This is a nanobody design against a DUF2384 domain-containing protein from Gammaproteobacteria.

Target sequence: MSLPHPGRAEVMTQAVTRASEMMGLAPAELAKTLGLSRASISRMQHGRYLLSEESKSWELGALHVRLFRSLDAITAGDEQSLRAWMRNNNTDLHAVPAEYIQSVSGLAETVSYVDSYRARV

Starting nanobody, numbered like the target, sequentially along its chain: EVQLVESGGGLVQAGGSLRLSCAASGSISGIGAMGWYRQAPGKQRVVVASILSSGDTDYSNSVKGRFTISRDNAKNTVYLQMNSLKPEDTAVYYCWLTSRTADYYWGQGTQVTVSS

Predicted structure:
Amino acid sequence: MSLPHPGRAEVMTQAVTRASEMMGLAPAELAKTLGLSRASISRMQHGRYLLSEESKSWELGALHVRLFRSLDAITAGDEQSLRAWMRNNNTDLHAVPAEYIQSVSGLAETVSYVDSYRARV
Amino acid sequence: EVQLVESGGGLVQAGGSLRLSCAASGSISGIGAMGWYRQAPGKQRVVVASILSSGDTDYSNSVKGRFTISRDNAKNTVYLQMNSLKPEDTAVYYCWLTSRTADYYWGQGTQVTVSS
Repeated sequence: MSLPHPGRAEVMTQAVTRASEMMGLAPAELAKTLGLSRASISRMQHGRYLLSEESKSWELGALHVRLFRSLDAITAGDEQSLRAWMRNNNTDLHAVPAEYIQSVSGLAETVSYVDSYRARV
Repeated sequence: EVQLVESGGGLVQAGGSLRLSCAASGSISGIGAMGWYRQAPGKQRVVVASILSSGDTDYSNSVKGRFTISRDNAKNTVYLQMNSLKPEDTAVYYCWLTSRTADYYWGQGTQVTVSS
């Protein structure tokens, strides 16, 4: 591991970890969202696991990070507002976002929804 | 810069079939998930189907069993085979993809119209 040039796996893993923390996801919810075991999530959150670039968890992680970036933009960095958005029933999605993103289709729809809202703002 | 070009839309009678294609081109450092949304007039865009580079798929309940998503990783292309089409499937269909660096792209859409 090179200190001046972190690898792609380290960068993605740190981004996913931070995004999940900012969105207030419980480890079990993140495990379902990324298709990983709860043990792997625990290791990831303590810096002892890297997402594999060739895995489905990387692809799901990319969507997860995109969701966070879009939400962060529309909440202007307000963590409390971002967490509340994730936990409140969304009448347009007909779901609680933190639960809905636990499937690939729900995650993709949620990203698309927030991106379209962001474009209006 | 990534460009997505959808094709294969058109007018079809209820019970018919269409196959949509979407090719990605441009400077792509890696493609992750791909999929399709649709938007009917006056409604929000909703997910139809998604596919990971592994081949794992997910479908909305309204199309499950009728639509099949597939991809050709060598051609950076995603497909949607739509069978047993119903008037409620009438919409503009958009493809989307994510890069492995968390960038998100979508296309211009292709119209699908299903007459009764």

Every structure and every effect described here is computed, the effects from scores of the modelled interface; nothing has been measured at the bench.

What happens when D58S/T98V/R100K changes three binder residues at once, one in CDR2 (D58) and two in CDR3 (T98 and R100)?

Result: The design is predicted to bind far better, and all three mutations are carried forward. D58 hydrogen-bonds to the target's S105, whereas S58 only packs against V104. T98 touches L63, and V98 reaches both A62 and L63. R100 has a salt bridge with E59; K100 gives that up but keeps its hydrogen bonds to E53 and W58 and packs on both. One likely contribution is that greasy valine suits the nonpolar A62 and L63 better than threonine does, but the three changes arrive together and none can be credited alone.

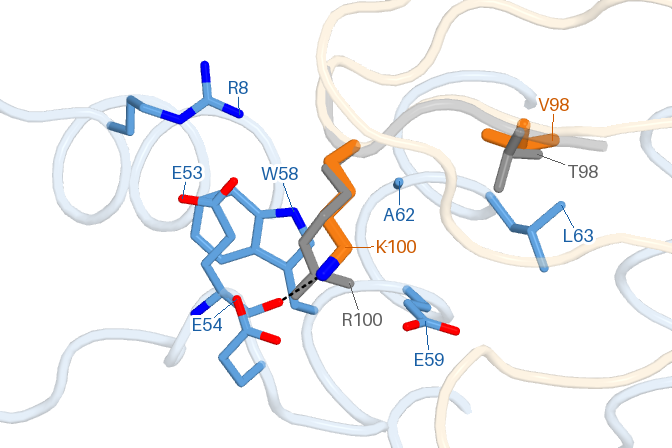
Close-up of R100K and T98V, with the old side chains gray, the new ones orange and the target's residues blue, among them E53, W58, E59, A62 and L63. Only one of the repeated predictions is pictured each time, with dashes for its possible hydrogen bonds; only those that persist from model to model count as bonds in the text.

Does A33V, which enlarges a small side chain in the binder's CDR1, help or hurt?

Result: Predicted affinity increases, and V33 joins the best design so far. A33 hardly reaches the target, while V33 packs against E59 and L63. The probable reason is size: valine is bulkier than alanine and equally nonpolar, so it can cover more of the surface next to L63.

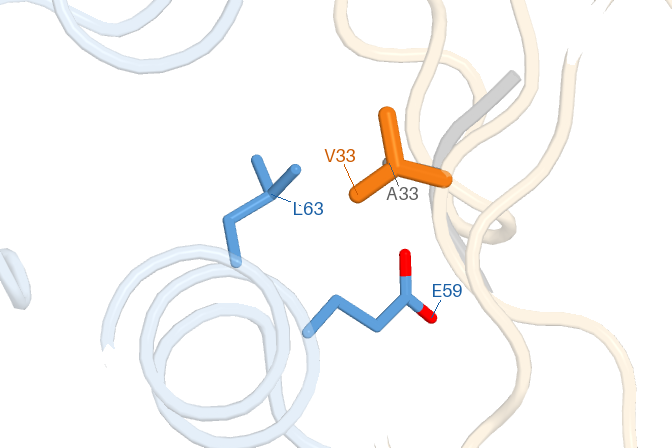
Close-up of A33V beside the target's E59 and L63.

What does S29I do, placing a greasy side chain at another CDR1 position of the binder?

Result: Predicted affinity stays about the same, so S29 is kept. In the best design so far, the backbone of S29 hydrogen-bonds to the target's R8. That bond is gone with I29, which has only slight contact with R8. Losing it at so little cost suggests that this position contributes little to the predicted binding.

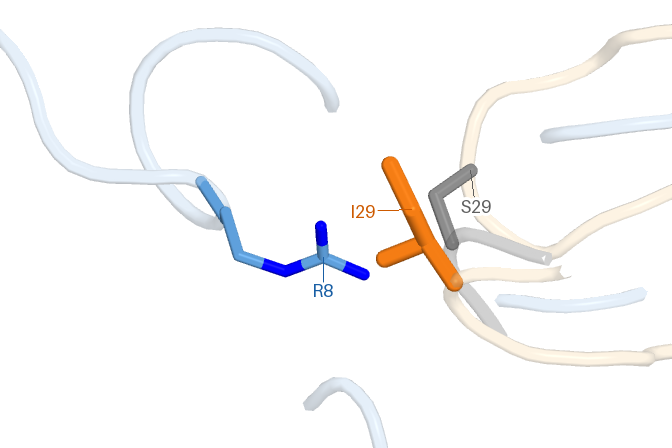
Close-up of S29I near the target's R8.

How does the design respond to Y104G, which strips the side chain from a CDR3 tyrosine?

Result: It is predicted to bind worse, and Y104 stays. The tyrosine packs on the target's R66 and D115; glycine retains only a faint contact with R66. The binder's V47 also loses its packing on A108 and its backbone hydrogen bond to E109. Glycine has no side chain to fill the space, which probably accounts for much of the loss.

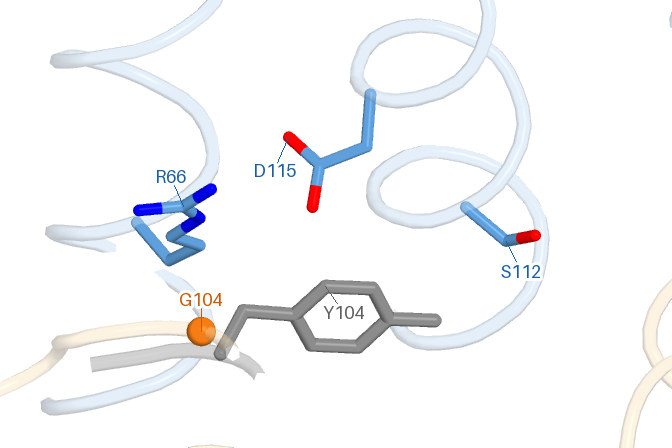
Close-up of Y104G, with the target's R66, S112 and D115.

Can the small CDR3 residue next to V98 become a long, charged one, as in S99R?

Result: The design is predicted to bind far worse, and S99 is retained. Neither serine nor arginine does more than graze the target's A62. Elsewhere, the backbone hydrogen bonds from the binder's S29 to R8 and from its A102 to R69 disappear. Those losses point the same way as the outcome, but the contacts do not really explain so large a drop.

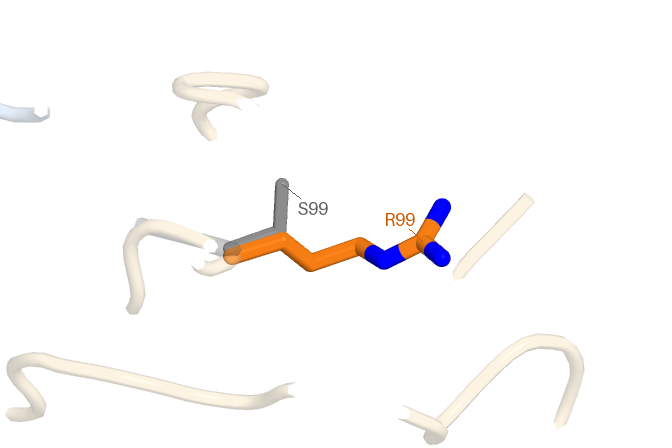
Close-up of S99R, with no target residue close enough to be drawn.

What about G32S/L52F/V98M, with one mutation in each of the binder's three CDRs?

Result: Predicted binding is far worse, and none of the three is adopted. Before the change, L52 packs on the target's K56 and E59, V98 packs on A62 and L63, and G32 lies only loosely against E59. The model gives no reliable placement for the altered binder, so its new contacts cannot be read, and nothing shows which mutation does the damage.

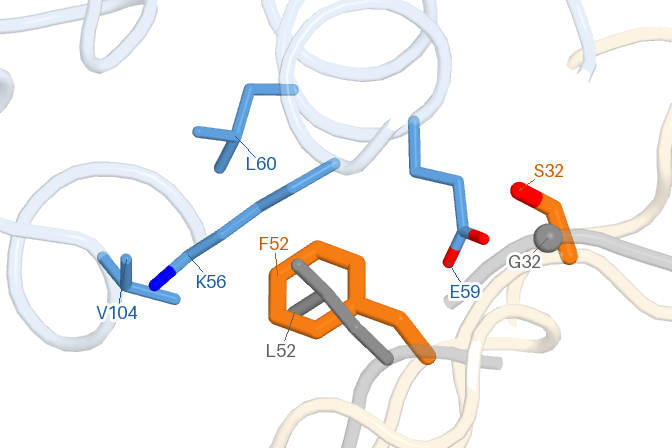
Close-up of L52F and G32S, with the target's K56, E59, L60 and V104.

How does L52F fare in different company, as S50A/L52F/S99N?

Result: There is next to no change in predicted affinity, and the best design so far stands. F52 keeps L52's packing on K56 and E59 and adds L60 and V104. A50 and N99 touch the target as lightly as the serines they replace. Meanwhile S29 loses its hydrogen bond to R8, and V33 its packing on E59. The larger aromatic ring probably gains surface that these losses offset.

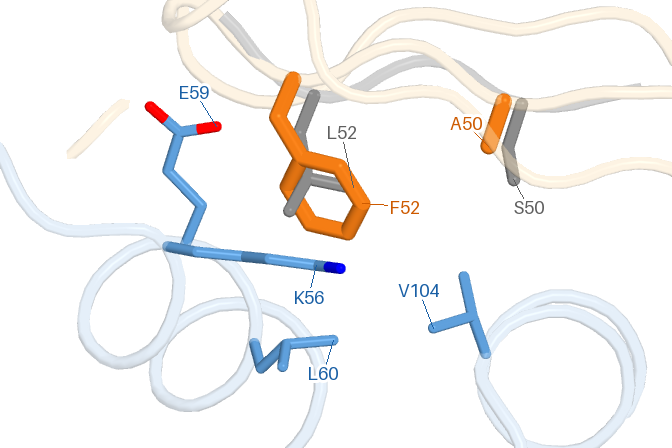
Close-up of L52F and S50A, with the target's K56, E59, L60 and V104.

What if two CDR3 residues change together in V98L/K100R, one to a longer greasy side chain and the other back to arginine?

Result: The design is predicted to bind far worse, and V98 and K100 both remain. On paper the contacts look richer: L98 adds R66 to A62 and L63, and R100 forms a salt bridge with E59 while keeping its hydrogen bonds to E53 and W58. Against that, the backbone hydrogen bonds from S29 to R8 and from V47 to E109 are lost. The contacts do not account for the size of the fall, and the two mutations cannot be separated here.

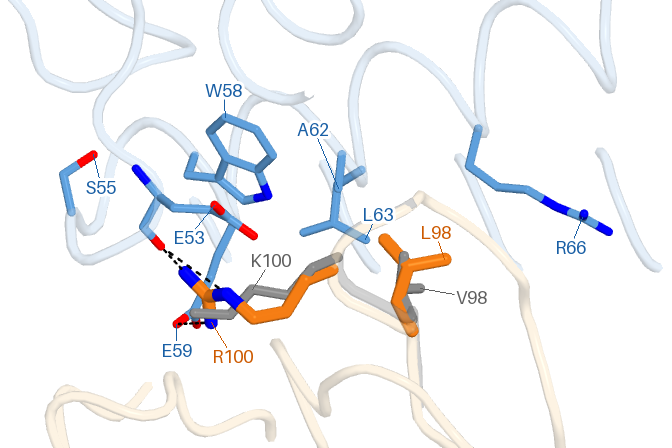
Close-up of K100R and V98L, with target residues including E53, W58, E59, A62, L63 and R66.

What does the hydroxyl group of the binder's S53, in CDR2, contribute? S53A removes it.

Result: Predicted affinity decreases, and S53 stays. Serine is bonded to the target's E59 twice, through its backbone and through its side chain. Alanine keeps only the backbone bond. The likely cost is the missing hydroxyl, a polar partner well suited to an acidic glutamate. A hydrogen bond from the binder's Q44 to D92 is lost as well.

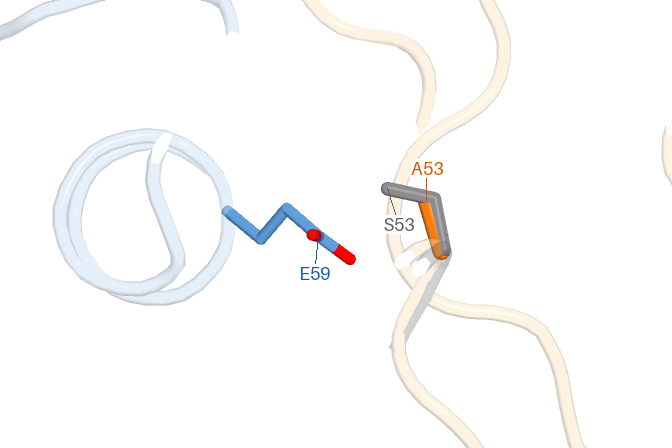
Close-up of S53A beside the target's E59.

Does S29R/L52F, joining a charged CDR1 residue to an aromatic CDR2 one, shift the balance?

Result: Predicted binding is essentially unchanged, and neither mutation is carried forward. F52 again extends its packing from K56 and E59 to L60 and V104. R29 loses the backbone hydrogen bond to R8 and scarcely meets that residue. Arginine facing arginine brings like charges together, which may cancel some of what the phenylalanine gains.

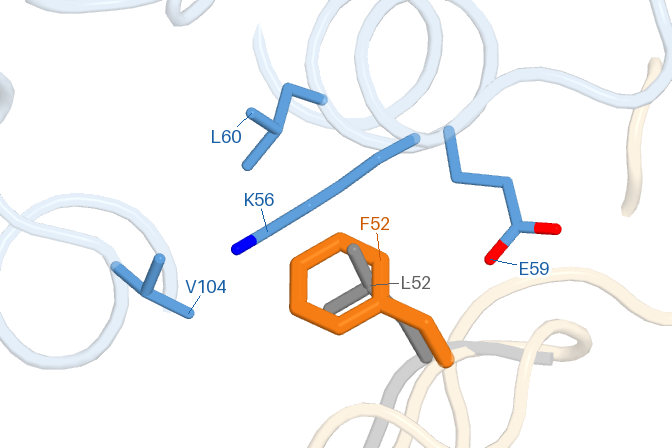
Close-up of L52F, with the target's K56, E59, L60 and V104.

Can a large aromatic residue replace the CDR3 lysine, as in K100W?

Result: The design is predicted to bind far worse, so K100 stays. The lysine's side chain hydrogen-bonds to the backbone of the target's E53, its own backbone bonds to W58, and it packs on both residues. No trustworthy pose emerges for the tryptophan, so its contacts are unknown. A plausible reason is the loss of a positive charge in a region that holds the acidic E53 and E59.

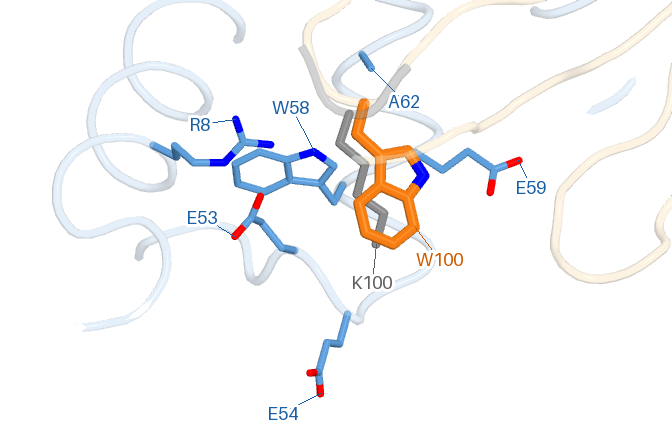
Close-up of K100W, with target residues including E53, W58, E59 and A62.

What follows from D56Y/A102I, which swaps an acidic CDR2 residue for an aromatic one and enlarges a small CDR3 residue?

Result: Predicted affinity drops sharply, and D56 and A102 are both kept. D56 forms a salt bridge with the target's K56, while A102 packs on A62 and V65 and hydrogen-bonds to R69 through its backbone. The new pose is too uncertain to read. Tyrosine carries no negative charge to pair with K56, which probably hurts, but the share due to A102I is unknown.

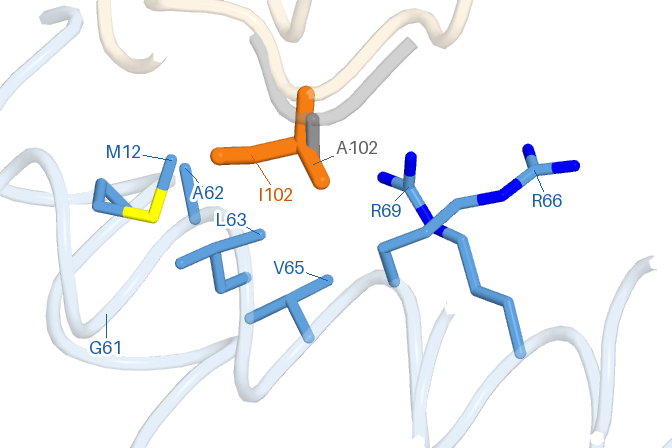
Close-up of A102I, the variant laid onto the earlier design's pose, with target residues including M12, A62, V65 and R69.

What does L52F/Y104F do, putting phenylalanine in both CDR2 and CDR3 of the binder?

Result: The design is predicted to bind better, and both mutations are carried forward. F52 packs on L60 and V104 as well as K56 and E59. Y104 touches R66 and D115; F104 instead packs on L63, R66, V111 and S112. Losing the tyrosine's hydroxyl probably suits the ring to greasy neighbors such as L63 and V111. The two changes come as a pair, so the gain cannot be assigned to either one.

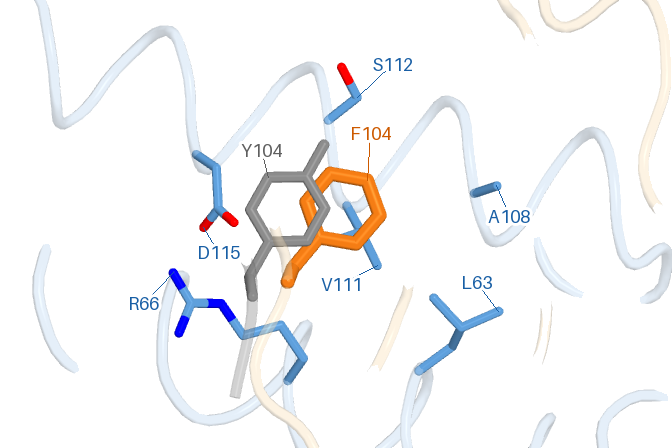
Close-up of Y104F, with target residues including L63, R66, V111, S112 and D115.

How does K100R/F104L, two changes within CDR3, compare with this new best design so far?

Result: It is predicted to bind far worse, and K100 and F104 stay. R100 keeps the hydrogen bonds to E53 and W58 and the salt bridge with E59 that K100 now makes, losing only some packing on E59. L104 changes more, giving up L63, V111 and S112 and resting on R66 and D115. Leucine has no aromatic ring to spread over those residues, a probable part of the loss, though the pair leaves the shares unsettled.

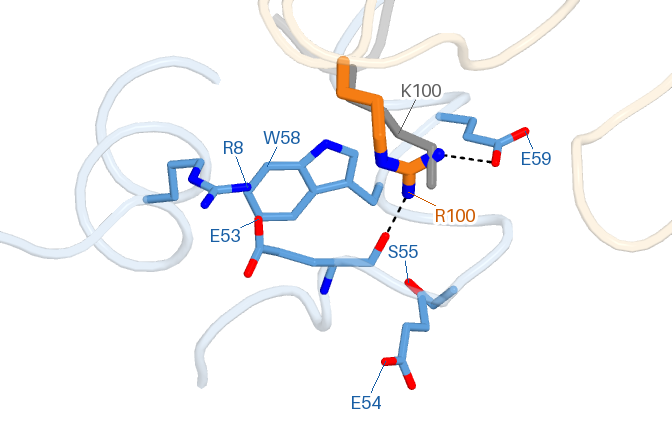
Close-up of K100R, with target residues including E53, W58 and E59.

What if S53 loses its whole side chain, as in S53G?

Result: Predicted affinity decreases, and S53 is kept. As with alanine, the backbone hydrogen bond to the target's E59 survives and the side-chain one does not. The salt bridge between the binder's K100 and E59 is also lost. The missing hydroxyl is again the likeliest cause, since alanine and glycine both lack it.

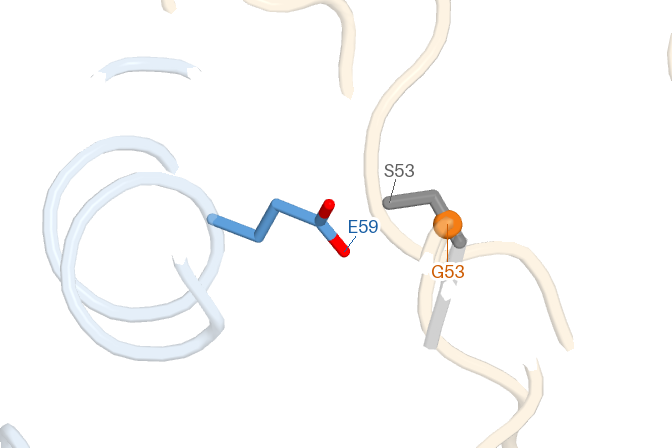
Close-up of S53G beside the target's E59.

Is there room for two bulkier residues in V33Y/A102I, one in CDR1 and one in CDR3?

Result: The design is predicted to bind far worse, and V33 and A102 remain. V33 packs on E59 and hydrogen-bonds to it through its backbone; Y33 loses both contacts and packs on L63. I102 keeps A62 and V65 and adds M12. However, the binder's R45 loses its contacts with S112. The added bulk may push the binder out of its best fit, but which residue is responsible stays open.

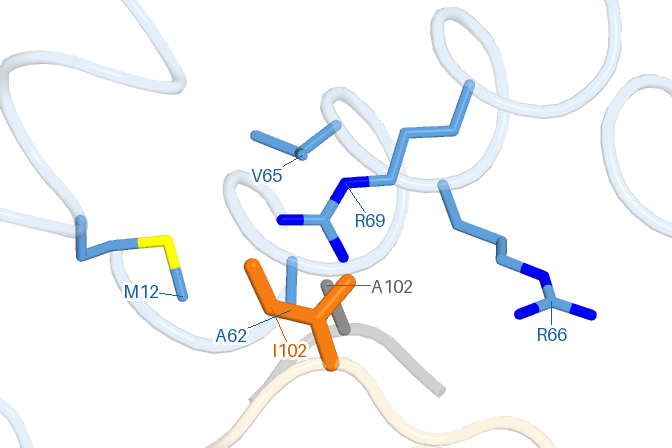
Close-up of A102I, with the target's M12, A62, V65, R66 and R69.

What does K100R do on its own, exchanging one positive side chain for another?

Result: Predicted binding is worse, and K100 stays. The listed contacts are the same for both residues: hydrogen bonds to E53 and W58, packing on W58 and E59, and a salt bridge with E59. They therefore do not explain the preference for lysine.

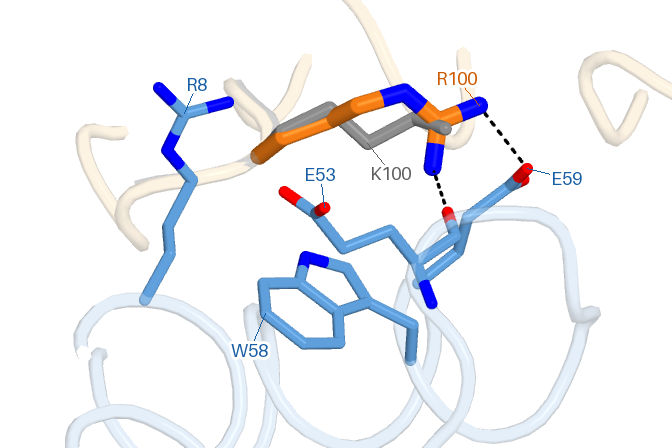
Close-up of K100R, with the target's R8, E53, W58 and E59.

Can a smaller greasy residue stand in for the phenylalanine in F104V?

Result: The design is predicted to bind far worse, and F104 stays. F104 packs on L63, R66, V111 and S112, while V104 reaches only A108 and V111. The whole binder shifts in the model, and V33 loses its packing on E59. Valine is probably too small to fill the space that the aromatic ring occupies.

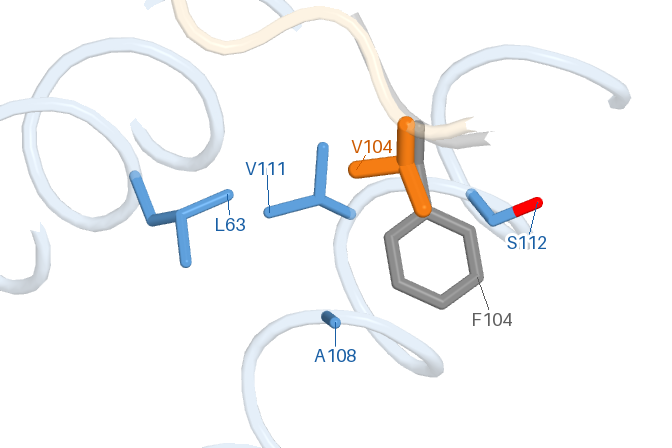
Close-up of F104V, the old binder laid onto the new pose, with the target's L63, A108, V111 and S112.

The best design overall is therefore the one carrying A33V, L52F, D58S, T98V, R100K and Y104F, and it is predicted to bind far better than the starting nanobody.

Final nanobody: EVQLVESGGGLVQAGGSLRLSCAASGSISGIGVMGWYRQAPGKQRVVVASIFSSGDTSYSNSVKGRFTISRDNAKNTVYLQMNSLKPEDTAVYYCWLVSKTADFYWGQGTQVTVSS

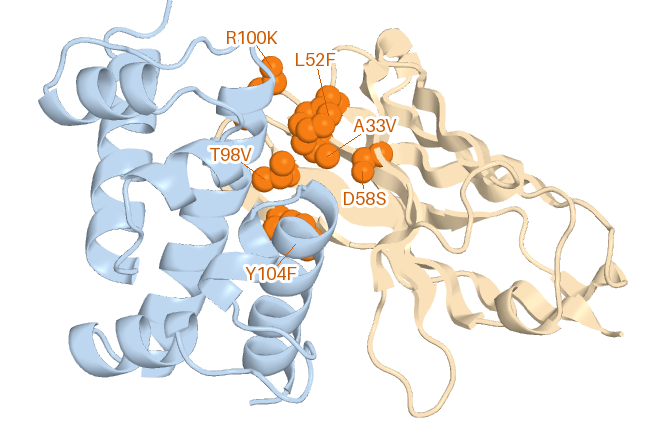
The whole final complex, with the target pale blue, the binder pale orange and the side chains that differ from the start shown as orange spheres.

What does this target want from a binder? The predictions favor a mix of greasy packing and a few well-placed polar contacts. At position 104 they favor a large aromatic side chain over the target's L63, R66 and V111: glycine and valine each do worse alone, and leucine does worse alongside K100R. Phenylalanine replaces tyrosine there only together with L52F, so its own advantage is not isolated. F52 covers K56, E59, L60 and V104, yet two other sets containing it show no gain.

Position 100 calls for a positive charge near E53 and E59, and lysine is favored over arginine when that swap is made alone. Position 53 needs a serine, whose side chain bonds to E59, as alanine and glycine both cost predicted affinity. Position 33 gains from valine over alanine; tyrosine appears only in a losing pair. Valine at 98 fits against A62 and L63, though its benefit and the harm of leucine or methionine are seen only in combinations. D56, paired with the target's K56, looks worth keeping, with the same caution.

What to avoid is clearest at position 99, where arginine is strongly disfavored, although asparagine passes in a neutral set. Isoleucine at 102 occurs in two poor pairs, so a small residue seems safer there without being proven necessary. Position 29 offers little: isoleucine alone, or arginine alongside L52F, leaves the prediction about where it was.